The target is an N-acetyltransferase domain-containing protein from Johnsonvirus.

Target sequence: MSEDCHGIVKQIIAKHQTHSLNGIWSWFVVSDYADIYVRLITNIKVRKEPTVVIARIEVDEPRKGYLKCLLEELYKTDYHLEFECILNKDLEAYLLSQGFKYIEPLGDDVHMRREYHD

Starting minibinder: QTYEMFISSEQFDELYDENPEFRKLQEKDYIQFSKAEKLIFEYYEKNGLMDESSEELKKKIFN

The predicted pose of the binder on its target:
Amino acid sequence: MSEDCHGIVKQIIAKHQTHSLNGIWSWFVVSDYADIYVRLITNIKVRKEPTVVIARIEVDEPRKGYLKCLLEELYKTDYHLEFECILNKDLEAYLLSQGFKYIEPLGDDVHMRREYHD
Amino acid sequence: QTYEMFISSEQFDELYDENPEFRKLQEKDYIQFSKAEKLIFEYYEKNGLMDESSEELKKKIFN
């Protein structure tokens, strides 16, 4: 199975489909394309609707379109999307251009969210 | 390679009921989720829930 941008979204969908229980999946993928820490939240006490969080992302070859591909695949889903621990200003600017908005920070980290809508 | 962990709503509720520090973190959402995850890992360790995958995940997140 490829660990590229399509593979990450397939993993999210597969984890959601194996749920007979609401909860929070957290997983870290180490691949040739990126190291990525992903969270799928289906616990309604934490988020009212299913939400995917990209908690960390380190792309091996920046500007090869990995992040753009990942977001385009995620936009095809019904998940609300978040990025946390944003330390890279280029990533921050890109997410702003994509319609992400800041969420109130509780520390030094930047946290951004884009809500799903039809 | 993938390293993973799942906490169910029932386990979440148990941790929430048992741990005042965790309750405070959940009222403030995810801004510093690494602190909440630390408490989740402590819960897993206390209850014998850790396995090879969750141990590796912990290493990736905190070290």

All structures and binding outcomes here are computed, not measured.

The first design combines S8R and L57F. Binder S8 grazes target N22 and G23, while L57, in helix 4, rests against target S26, W27, F28 and Y37. According to the prediction, this variant binds far worse than the start, which remains the running best. No reliable bound structure emerges to show which mutation is responsible.

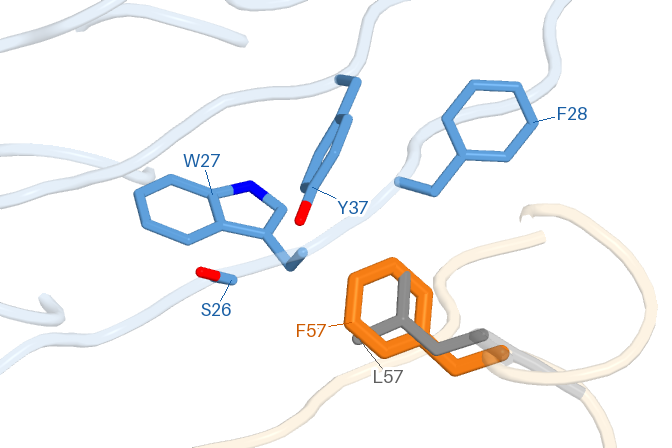
L57F beside target S26, W27, F28 and Y37, with the old side chain gray, the new one orange and target residues blue. These views use one predicted model apiece and draw its polar contacts as dashes; the text counts only contacts that most of the models share.

L57M alters the same leucine, alongside M5R, where the binder's strand pairs with the backbone of target S26. Should the binder carry both, its affinity is expected to fall. R5 keeps the pairing, but M57 misses target W27, and binder Q1 loses its backbone bond to target V30. These losses may outweigh new packing elsewhere.

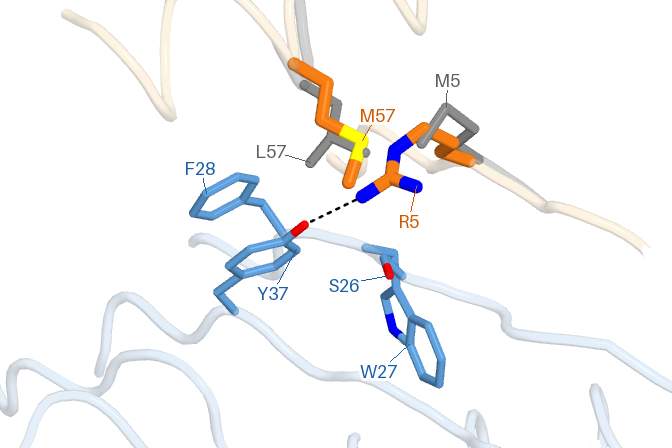
L57M and M5R with target S26, W27, F28 and Y37.

F6M replaces a strand residue lying on target G23, I24 and W25. With it, E37R replaces a helix 3 glutamate that hydrogen-bonds to target Y37 and forms a salt bridge with target R39. The calculation suggests much poorer binding. The binder cannot be placed confidently, perhaps because the ring is gone or because R37 would repel the target's arginine.

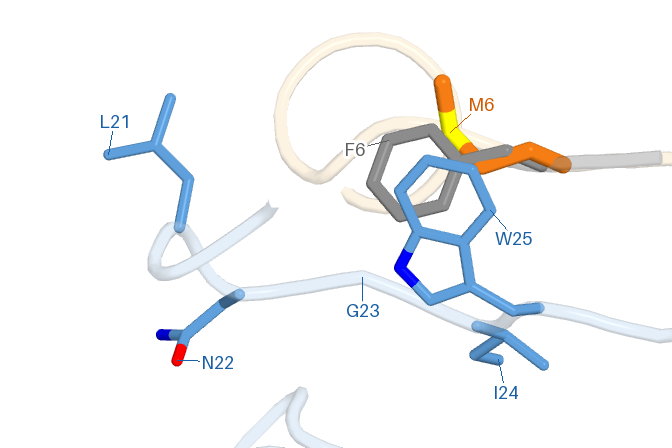
F6M against target L21 through W25.

F6L changes that phenylalanine again, while D13M replaces the helix 1 salt-bridge partner of target K45. Applied to this binder, the pair is predicted to be highly detrimental. No dependable complex results, and lost aromatic packing and lost charge pairing are both plausible causes.

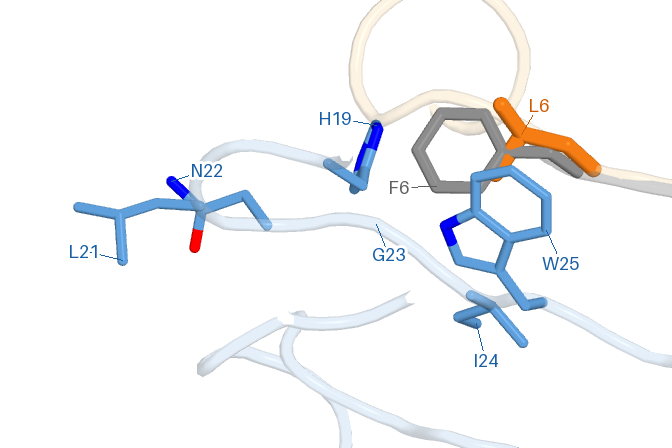
F6L near target H19 and L21 through W25.

L57F returns with K60A, at a helix 4 lysine that leans on target F28 and hydrogen-bonds through its backbone to target R56. The predicted result is a far poorer binder than the running best. F57 keeps the leucine's partners and A60 still touches F28, but the R56 bond disappears, and binder D29 sits near the similarly charged target E104. A ring may fit position 57 poorly, though neither L57F design isolates it.

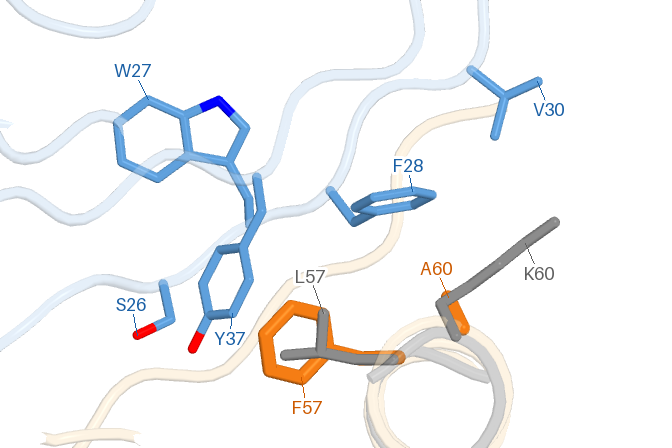
L57F and K60A with target S26, W27, F28, V30 and Y37.

E37F alone replaces the glutamate that engages target Y37 and R39. Modelled binding is impaired. The ring lies against target S26 and R39, but that packing apparently cannot make up for the hydrogen bond and salt bridge.

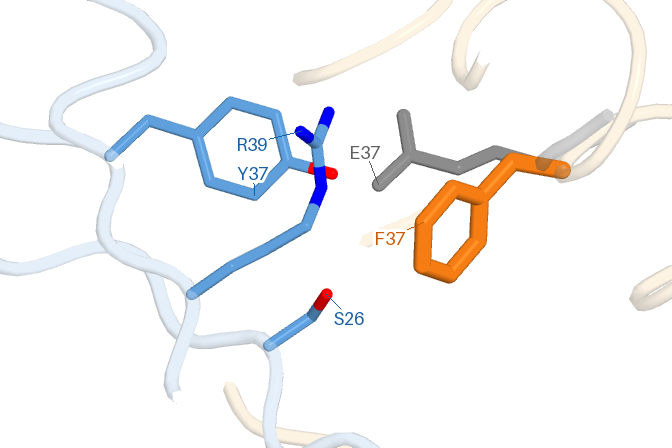
E37F among target S26, Y37 and R39.

T2H and Y3I sit near the binder's N-terminus, where T2 touches target W27 and Y3 pairs with the backbone of target F28. The prediction has this variant binding worse than the running best. I3 keeps the pairing and adds packing on F28, but H2 finds no stable partner. The loss of the W27 contact and of binder Q1's bond to target V30 is an incomplete explanation, since binder D29 also approaches target E104, a possible repulsion.

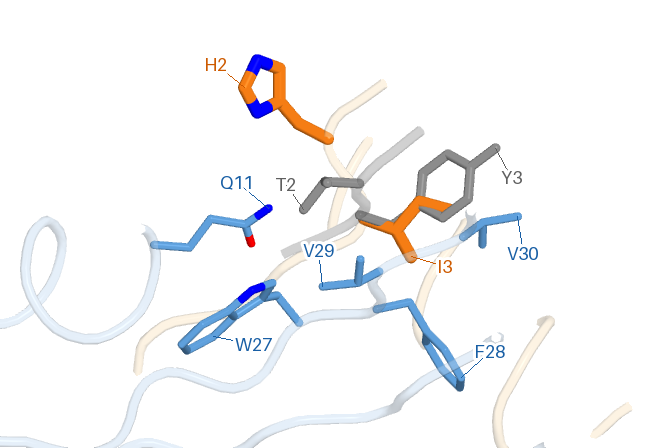
T2H and Y3I near target Q11 and W27 through V30.

F6I puts a branched aliphatic side chain in place of the ring over target G23, I24 and W25. With this mutation, affinity is expected to drop sharply. No trustworthy placement is found. Here position 6 alone is responsible, suggesting that this stretch of target strand needs a broad, flat partner.

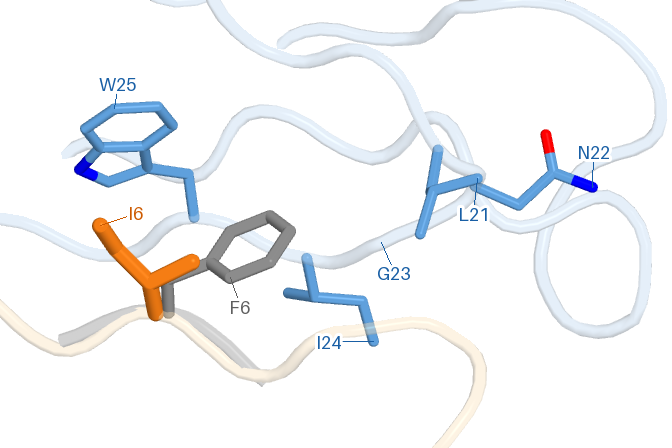
F6I beside target L21 through W25.

Q32D changes a loop residue that skims target L106, G107 and D109, and S34E changes a helix 3 residue with no lasting target contact. The calculation suggests better binding, and this design becomes the running best. Neither acid holds onto the target, but binder F33 between them gains target I41 and V46, and binder F6 gains target L21. Acidic residues often stabilize the start of a helix, which may help seat F33.

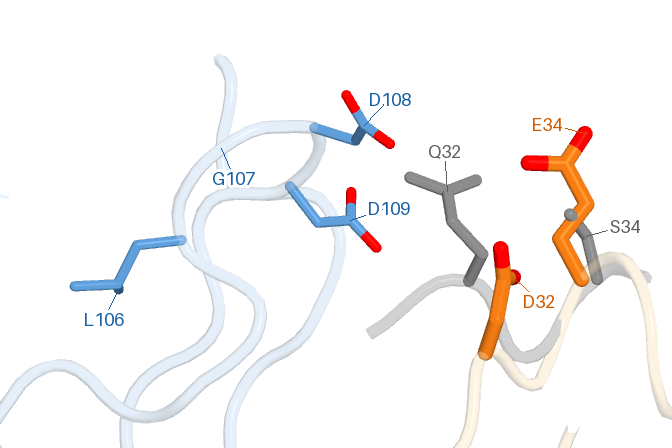
Q32D and S34E near target L106 through D109.

On that background, T2D replaces the threonine touching target W27. It is predicted to be beneficial and is carried forward. D2 has no persistent partner, and the bonds from binder Q1 and K60 to target V30 and R56 lapse, so these appear dispensable. Binder Y3 now packs against target F28, which may account for the gain.

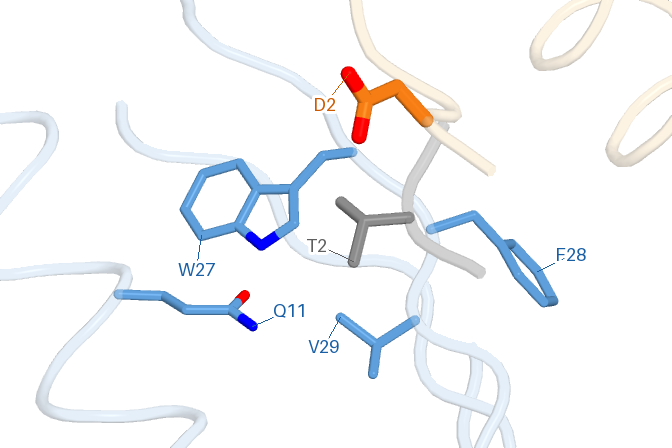
T2D with target Q11, W27, F28 and V29.

Y3W enlarges that tyrosine on target F28, while E4T shortens a strand glutamate that lies across target W25 and W27 and pairs with target K15. The pair gives a predicted binder much poorer than the running best. W3 additionally reaches target V30 and T4 retains the tryptophan contacts, but the salt bridge is gone. That loss is a plausible cause, although W3 cannot be cleared.

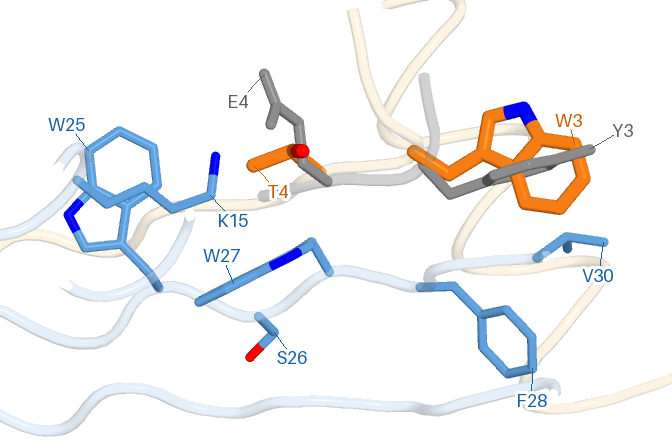
Y3W and E4T with target K15, W25 through F28, and V30.

D32P places proline in the loop before helix 3, where the aspartate has no regular target partner. Computed binding is impaired. P32 meets target L106, but binder F33 loses target I41 and V46, so the stiffer loop may hold its neighbor away from that hydrophobic patch.

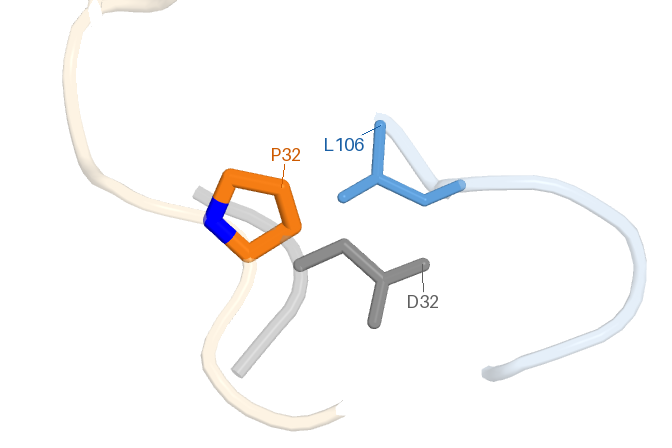
D32P next to target L106.

S9T changes a helix 1 serine that touches target N22 and hydrogen-bonds to its backbone, and L57K changes the leucine on target S26, W27 and Y37. According to the prediction, the variant binds far worse than the running best. T9 preserves the hydrogen bonds and shifts its packing to target N43. K57 disengages, and binder K60 and I61 lose target F28 and Y37. A charge facing this aromatic surface probably unsettles helix 4, though S9T may contribute.

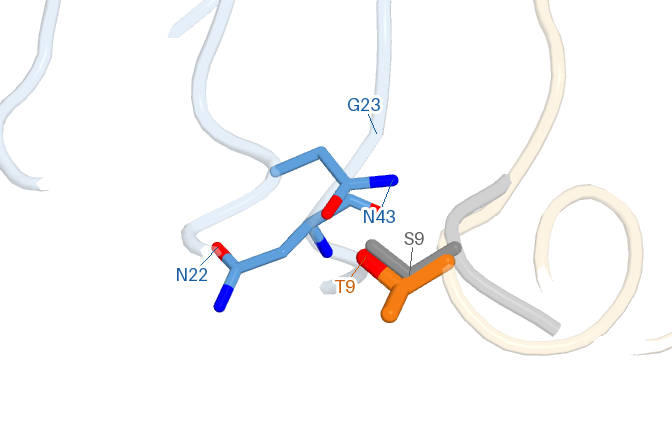
S9T with target N22, G23 and N43.

D13Y replaces the partner of target K45, and I61F enlarges a helix 4 residue that contacts target Y37 and R56. Should the binder carry both, its predicted affinity falls steeply. The bound arrangement is uncertain, leaving a missing salt bridge or crowding at position 61 as possible reasons.

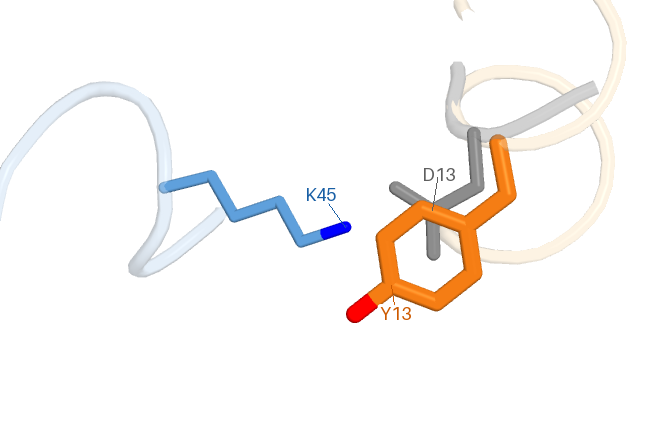
D13Y near target K45, with the variant laid onto the earlier design's pose.

F6K replaces the ring that now spans target H19, L21, G23, I24 and W25. Modelling suggests much poorer binding. As with methionine, leucine and isoleucine here, no convincing complex forms, consistent with a need for aromatic packing.

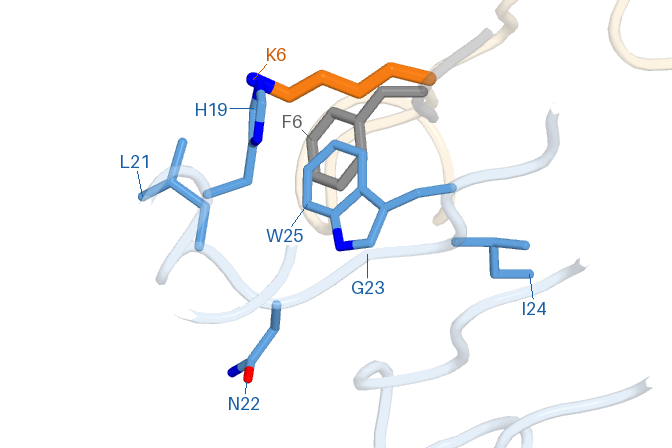
F6K against target H19 and L21 through W25.

Q26V changes a helix 2 residue without a stable target contact, and D29G changes a loop aspartate that brushes target V46 and R47. Together they are predicted to benefit binding and join the running best. V26 only grazes target K45, while the G29 backbone hydrogen-bonds to target R47. Binder I7 and Y30 gain packing on target I24, and binder F12 on target N43. Glycine may let the loop settle while removing a charge near target E104, but its effect is not isolated.

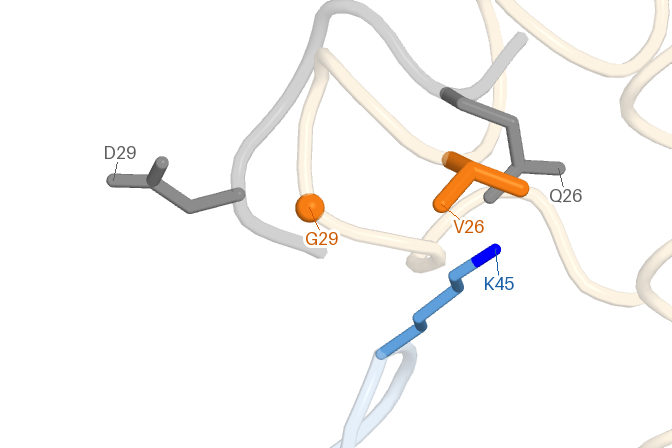
D29G and Q26V with target K45.

The best design overall carries T2D, Q26V, D29G, Q32D and S34E, and is predicted to bind far better than the start, with a confidently modelled interface.

Final sequence: QDYEMFISSEQFDELYDENPEFRKLVEKGYIDFEKAEKLIFEYYEKNGLMDESSEELKKKIFN

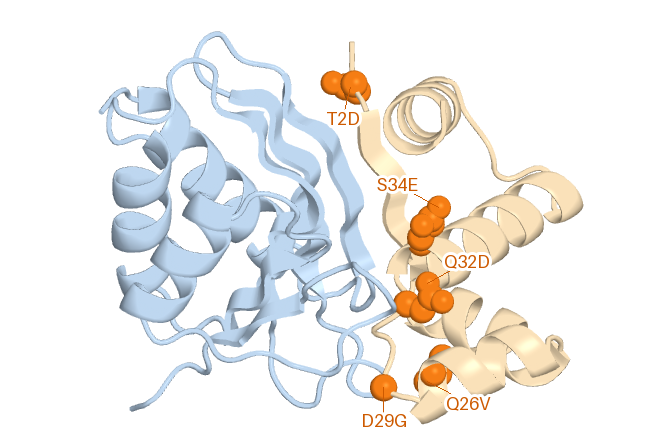
The whole final complex, with the target pale blue, the binder pale orange and side chains that differ from the start as orange spheres.

The predictions favor a binder whose strand pairs through positions 3, 5 and 7 with the backbone of target F28, S26 and I24, and presents phenylalanine at position 6. Binder F12 and F33 supply further aromatic packing, and leucine is the preferred residue tried at position 57, facing target W27 and Y37. Acids at binder positions 4, 13 and 37 complement target K15, K45 and R39, though only position 37 was tested alone.

Predicted gains come from the margins of this interface: acids at binder positions 2, 32 and 34, and valine at 26 with glycine at 29, all accompanied by new packing of existing side chains. The predictions argue against removing the ring at position 6, trading the glutamate at 37 for a ring, or placing proline at 32 and, less directly, against extra bulk or charge at 57.